Mutating a minibinder against a Vibrio DUF2059 protein

The target was a DUF2059 domain-containing protein from Vibrio ichthyoenteri, possibly just one domain of it. Its site was mostly helical, with some loops, and mixed hydrophobic side chains with charged ones.

Target sequence: MILLSTMSWLSSAQESELLEKAVKTLQVVEFADTVKFTYGYLCAENDIDSDLAELCGKMDKVPNEVYYTVVAPYFAQYVTSEEMDIVLNFWQSEEGKALNAKLNYAMETGDASALTEEDFLLSENMEPEGLTKFIDTEEIQMQVNRALLKAILAY

Starting binder, 88 residues: MLTDEDVKDLLKEIRDKRSTITLEEFEEIMDKFFELMVDKTYGDEELTEEERKEKVEKFSKLFGLKALIIYAFLKGFDAETKDVLYNN

A model of the two together, with the target as the first chain:
């Protein structure tokens, strides 16, 4: 009885710390902005489905923090604390911030002229194995999509 | 946002396929997008075909995470939207 309570309590405390790190990791990879970009493109049709109109009208108004908080429990199932540290350490650095700005400009404009040869060499630490599994696991992505859609529509 | 007509055509193809898009189809579309980015970025340079292919591969690796997130949400959009709208 006591061991189960202690392990459950420690597991809950460790889970809370891990979820906080997951939120920060999702933030630095711009997860919410990328999802909003995707939905925005789907929503830009001239003859949008009326069933989608509420979603499309709300998605940009939902704060990114809501997206991160909703996704974090699913993200943490696949991405370890160590892998999150690798991602955080790079993307929070001055080099990572500068690279991210260049990537975003290139995605928006098609003009990647600000990228240097050093920028191309930095790619190996951006996709740890757990992150790839999170993205590639269809069951988890369906659960994430469902959770986000519910949160957006309830907003 | 991207204003080039070729980019609009690629994004329209992604939008029209939505959850029916395969990973291979999505990767082919992204390669075409990166080819356009190479043309816009390096259009004044005399790149060999090998150099162009190398640049496309470098862009593919560098943008890989964002591309994968886009693909995952295209796959889930239609399937989960109906369920949420009618059972929520």
């Amino acid at each position: 009885m006591i061991l189960l309570s202690t392990m459950s309590w420690l597991s809950s405390a460790q889970e809370s710390e891990l979820l906080e790190k997951a939120v920060k990791t999702l933030q630095v990879v711009e997860f919410a902005d990328t999802v909003k970009f995707t939905y925005g493109y789907l929503c830009a049709e001239n003859d949008i489905d009326s069933d989608l109109a509420e979603l499309c009208g709300k998605m940009d108004k939902v704060p990114n923090e809501v997206y991160y908080t909703v996704v974090a429990p699913y993200f943490a199932q696949y991405v370890t604390s160590e892998e999150m540290d690798i991602v955080l350490n790079f993307w929070q650095s001055e080099e990572g911030k500068a690279l991210n700005a260049k990537l975003n400009y290139a995605m928006e404009t098609g003009d990647a002229s600000a990228l240097t040869e050093e920028d191309f060499l930095l790619s190996e630490n951006m996709e740890p194995e757990g992150l790839t599994k999170f993205i590639d696991t269809e069951e988890i992505q369906m659960q994430v999509n469902r959770a986000l859609l519910k949160a957006i529509l309830a907003y | 946002m991207l204003t080039d007509e070729d980019v609009k055509d690629l994004l329209k193809e992604i939008r029209d396929k939505r959850s029916t898009i395969t990973l291979e189809e999505f990767e082919e579309i992204m390669d075409k997008f990166f080819e356009l980015m190479v043309d816009k970025t390096y259009g004044d340079e005399e790149l060999t075909e090998e150099e162009r292919k190398e640049k496309v591969e470098k862009f593919s690796k560098l943008f890989g995470l964002k591309a994968l997130i886009i693909y995952a949400f295209l796959k889930g959009f239609d399937a989960e939207t109906k369920d949420v709208l009618y059972n929520n």

All structures and shifts in binding here came from computation, and no experiment checked them. Each candidate carried one mutation and was compared with the parent, the best design up to then. Mutated positions belong to the binder, and the residues they touch belong to the target.

The first candidate changed L to N at position 85, in the binder's third helix, where leucine touched D51 and L153. Predicted binding was about the same, so the parent stayed. Asparagine made no steady contact, suggesting that this leucine's packing was dispensable in the starting design.

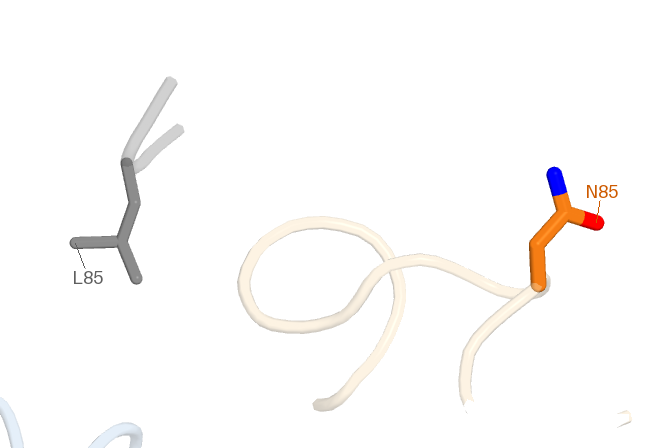
L to N at position 85, old binder overlaid on the new pose, with the old side chain gray, the new one orange and no target residue (blue in these close-ups) near enough to draw. Dashes in these pictures mark polar contacts in a single prediction; some don't hold up in repeat predictions, and the text doesn't count them.

Next came F to W at position 77 on that helix, where phenylalanine lay against Y39, L42, L52 and L55. This candidate was predicted to bind better and became the parent. Tryptophan gave up L55 but also reached C43, C56 and M59, so its larger ring probably filled this hydrophobic pocket more fully.

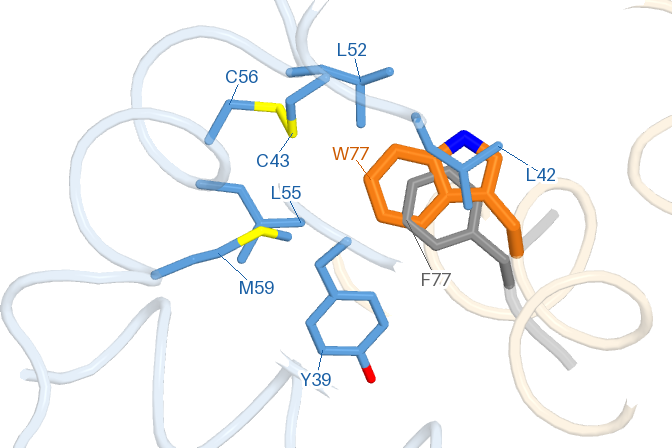
F to W at position 77, with target Y39, L42, C43, L52, L55, C56 and M59.

Earlier in the helix, F to L at position 59 replaced a ring touching A112 and F120. The candidate was expected to bind about as well and was not kept. Leucine lost A112 but held F120, which apparently sufficed.

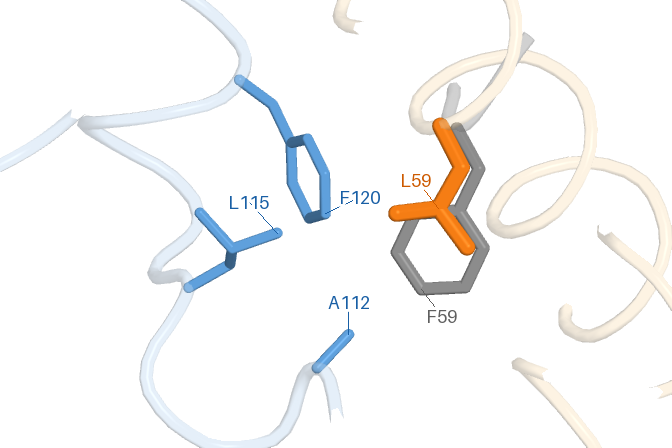
F to L at position 59, with target A112, L115 and F120.

In the second helix, F to Q at position 33 removed a ring resting on M107. Predicted binding hardly moved, and the parent stood. Glutamine found no lasting partner, so that contact probably contributed little.

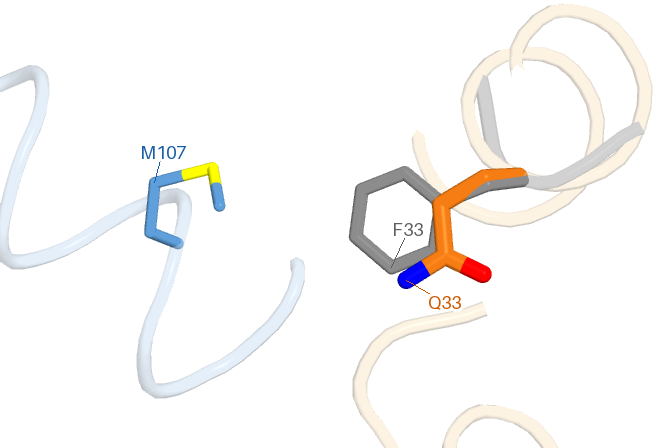
F to Q at position 33, with target M107.

Back in the third helix, F to Y at position 63 altered a ring packed against L103 and M107. The result was expected to be a stronger binder and became the parent, with W77 retained. Tyrosine preserved the packing and hydrogen-bonded to the backbone of L103. Its hydroxyl likely added a polar anchor without sacrificing the ring's fit.

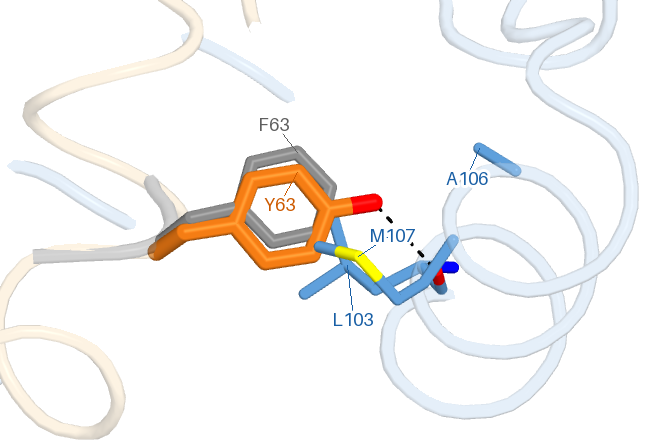
F to Y at position 63, with target L103, A106 and M107.

The mutation F to N at position 73 replaced a third-helix ring surrounded by F31, V35, T38, Y39, N145 and L148. It was predicted to bind worse and was dropped. Asparagine retained only T38 and Y39, and the binder's W77 lost C56 and M59. The contacts could not show whether lost packing or the amide itself was responsible.

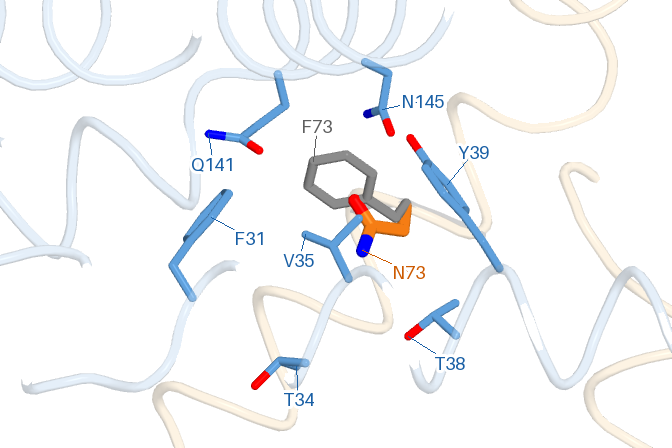
F to N at position 73, with target F31, V35, T38, Y39 and N145.

With W to M at position 77, the residue replaced was the tryptophan touching Y39, L42, C43, C56 and M59. This was expected to be a weaker binder, so tryptophan stayed. Methionine reached only Y39, L42 and L52. Like phenylalanine, it missed C43, C56 and M59, supporting the idea that the pocket suited a large ring.

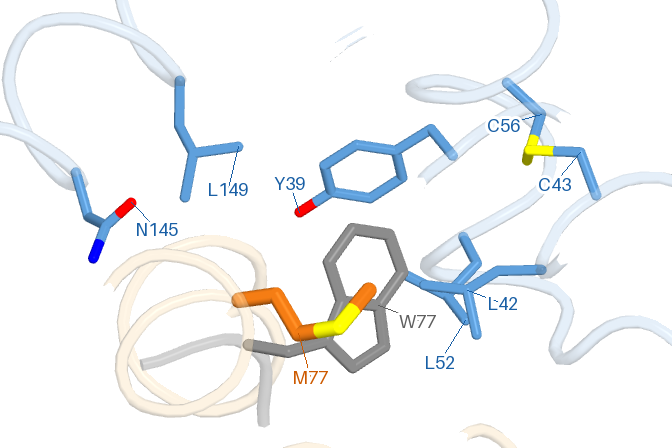
W to M at position 77, with target Y39, L42, C43, L52 and C56.

Another candidate changed Y to R at position 63, where tyrosine packed on L103 and M107 and bonded to the L103 backbone. It was predicted to bind worse and was discarded. Arginine kept the packing partners but hydrogen-bonded to N100 and N104 instead. A flexible, charged chain may have suited this hydrophobic patch less than a rigid ring.

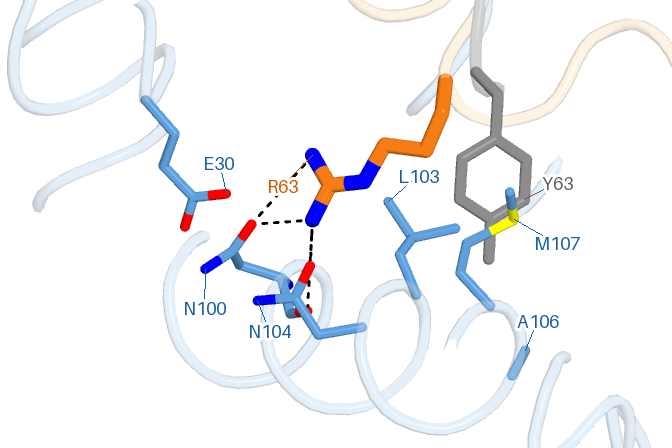
Y to R at position 63, with target N100, L103, N104 and M107.

Then F to S at position 73 again removed the ring amid F31, V35, T38, Y39, N145 and L148. Binding was predicted to be roughly unchanged, and the parent remained. Serine, like asparagine, touched only T38 and Y39, so losing the ring could not alone explain the asparagine result. Here the binder's W77 kept its pocket and gained L149, while its L85 gained L55 and L153, perhaps compensating.

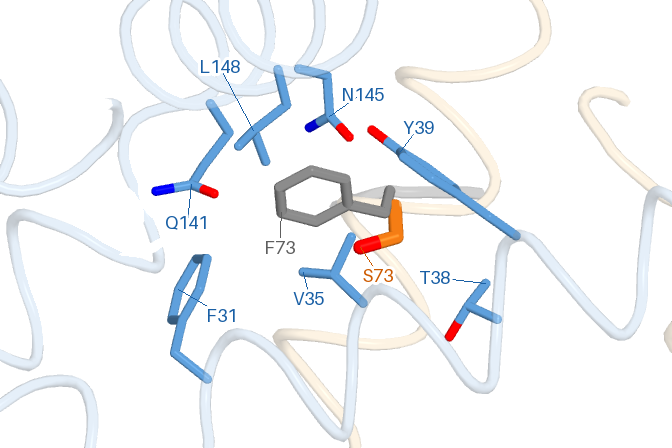
F to S at position 73, with target F31, V35, T38, Y39 and N145.

One helical turn away, I to M at position 69 replaced an isoleucine set against F31 and T34. The candidate was expected to be a weaker binder and was set aside. Methionine kept both and added I135, but the binder's neighboring L65, K66 and I70 each lost packing. The longer chain may have unsettled a snug fit.

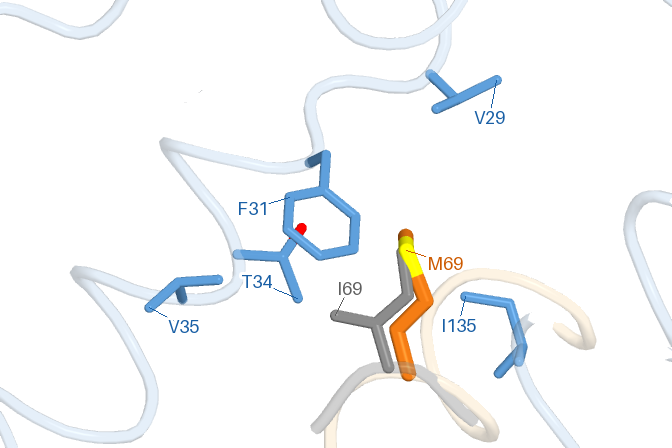
I to M at position 69, with target F31, T34 and I135.

In the loop after the first helix, R to Q at position 18 shortened a side chain lying on L42. This one was predicted to bind worse and was not retained. Glutamine had no steady contact, and the binder's W77 lost C43 and C56. Arginine's long stem possibly helped seat the binder beside that pocket.

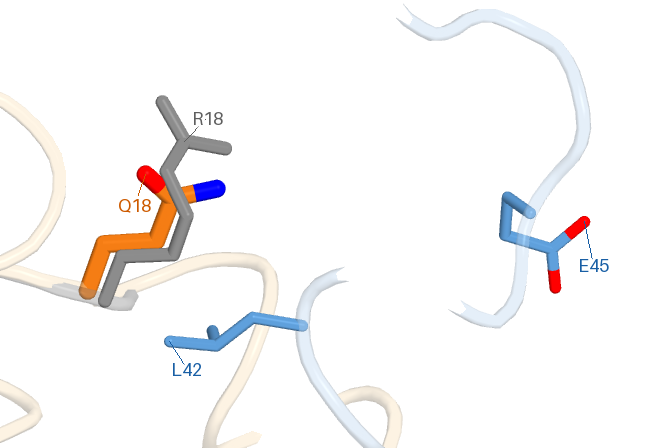
R to Q at position 18, with target L42 and E45.

For L to Q at position 85, the parent's leucine was touching D51 and L52. A much weaker binder was expected, and leucine stayed. Glutamine remained against D51 and bonded to its backbone but lost L52, while the binder's L65, K66 and W77 each shed packing. Since asparagine had been tolerated, albeit in an earlier parent, polarity alone was an unlikely cause, and the contacts left the size of the drop unexplained.

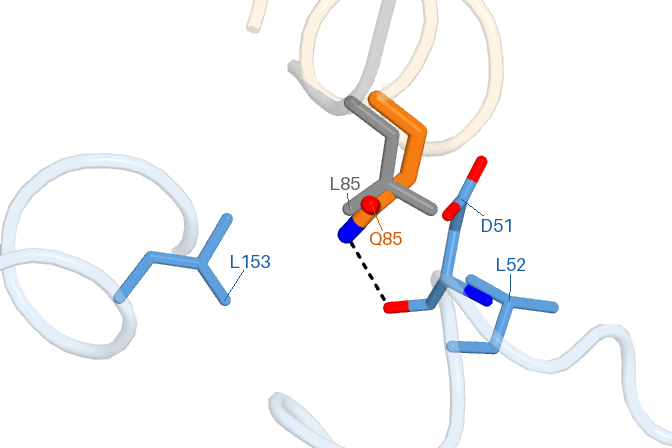
L to Q at position 85, with target D51, L52 and L153.

In the first helix, L to Q at position 11 changed a residue that packed on Y41 and shared a backbone hydrogen bond with it. The candidate was predicted to bind worse and was dropped. Both interactions survived, but the binder's R15 lost its salt bridge to E45. A polar amide may also have covered the tyrosine ring less favorably.

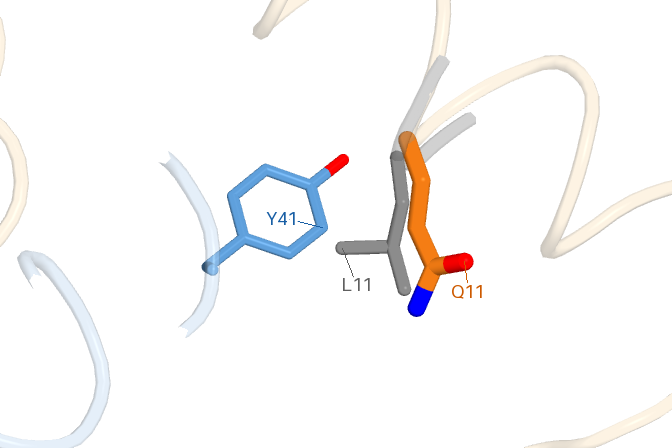
L to Q at position 11, with target Y41.

In the third helix, K to E at position 58 reversed the charge of a residue that paired with E117 and leaned on F120. Predicted binding was little different, leaving the parent in place. Glutamate kept F120 but sat near the like charge of E117, so the original bridge was probably minor. The binder's R18 also took over the E45 bridge from its R15.

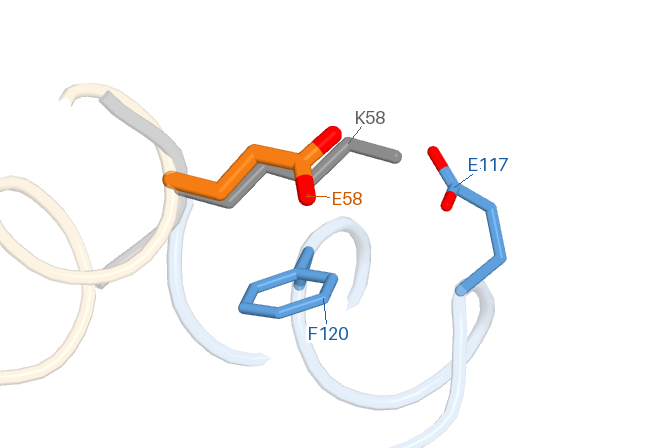
K to E at position 58, with target E117 and F120.

The mutation R to F at position 15 removed a first-helix arginine that packed on Y41 and E45 and formed a salt bridge with the latter. It was predicted to bind far worse and was rejected. Phenylalanine contacted F37, T38, Y41 and L42, while the binder's L11, F73 and W77 lost interactions. The ring likely crowded its neighbors as well as forfeiting the charge pair.

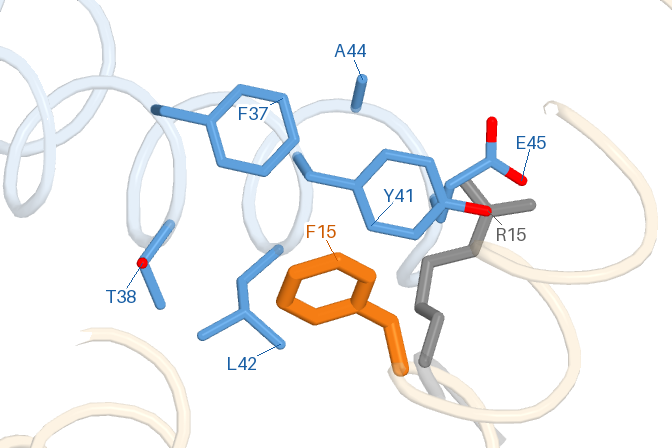
R to F at position 15, with target F37, T38, Y41, L42 and E45.

With I to R at position 69, the isoleucine against F31 and T34 was replaced again. This was expected to be a much weaker binder, so the parent held. Arginine touched F31 and I135 and bonded to the V29 backbone, but lost T34. As with methionine, extra length seemed a poor fit, probably worsened by a charge in hydrophobic surroundings.

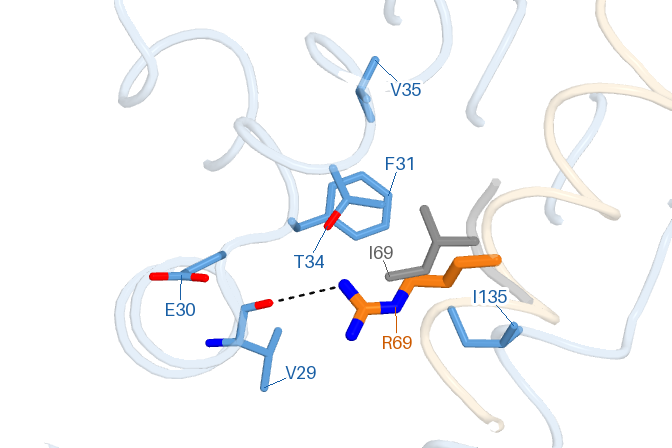
I to R at position 69, with target V29, F31, T34 and I135.

Near the end of the third helix, V to E at position 84 replaced a valine nestled against R146, L149 and K150. The candidate was predicted to bind far worse and was not kept. Glutamate formed a salt bridge with R146 but lost the packing. Despite the positive charges nearby, this spot apparently offered mainly leucine and the nonpolar stems of arginine and lysine.

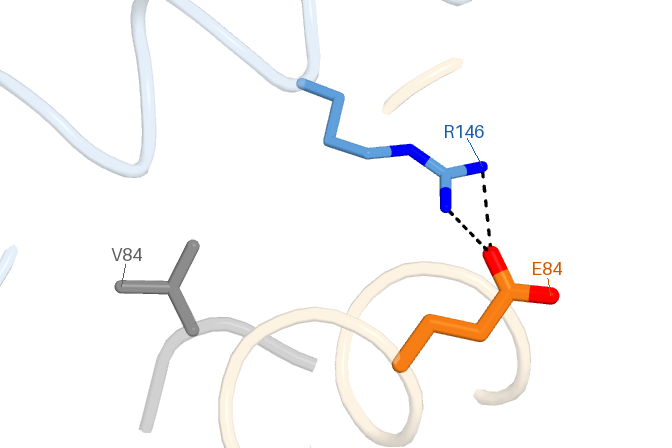
V to E at position 84, old binder overlaid on the new pose, with target R146.

The best design overall carried F to W at position 77 and F to Y at position 63. It was predicted to bind far better than the start, with a confidently modelled interface.

Final sequence: MLTDEDVKDLLKEIRDKRSTITLEEFEEIMDKFFELMVDKTYGDEELTEEERKEKVEKFSKLYGLKALIIYAFLKGWDAETKDVLYNN

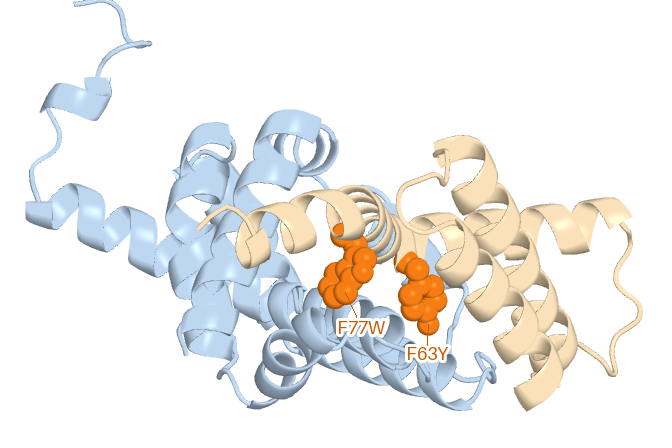
The final complex, with the target pale blue, the binder pale orange and side chains differing from the start as orange spheres.

The predictions favored a binder whose third helix carried most of the interface. They preferred a large aromatic at 77 for the target's Y39, L42, C43, C56 and M59 pocket, and tyrosine at 63 to combine packing with a bond to the target's L103 backbone. Compact, branched hydrophobic residues suited 69 and 84. Around the target's Y41, L42 and E45, they favored the binder's L11, R15 and R18. Binder positions 33, 58 and 59 tolerated the mutations tried, while 73 and 85 depended on the replacement, making their original residues the cautious choice. The predictions argued against charges at 63, 69 or 84, longer chains at 69, a ring at 15, and trading hydrophobic fit for a new hydrogen bond or salt bridge.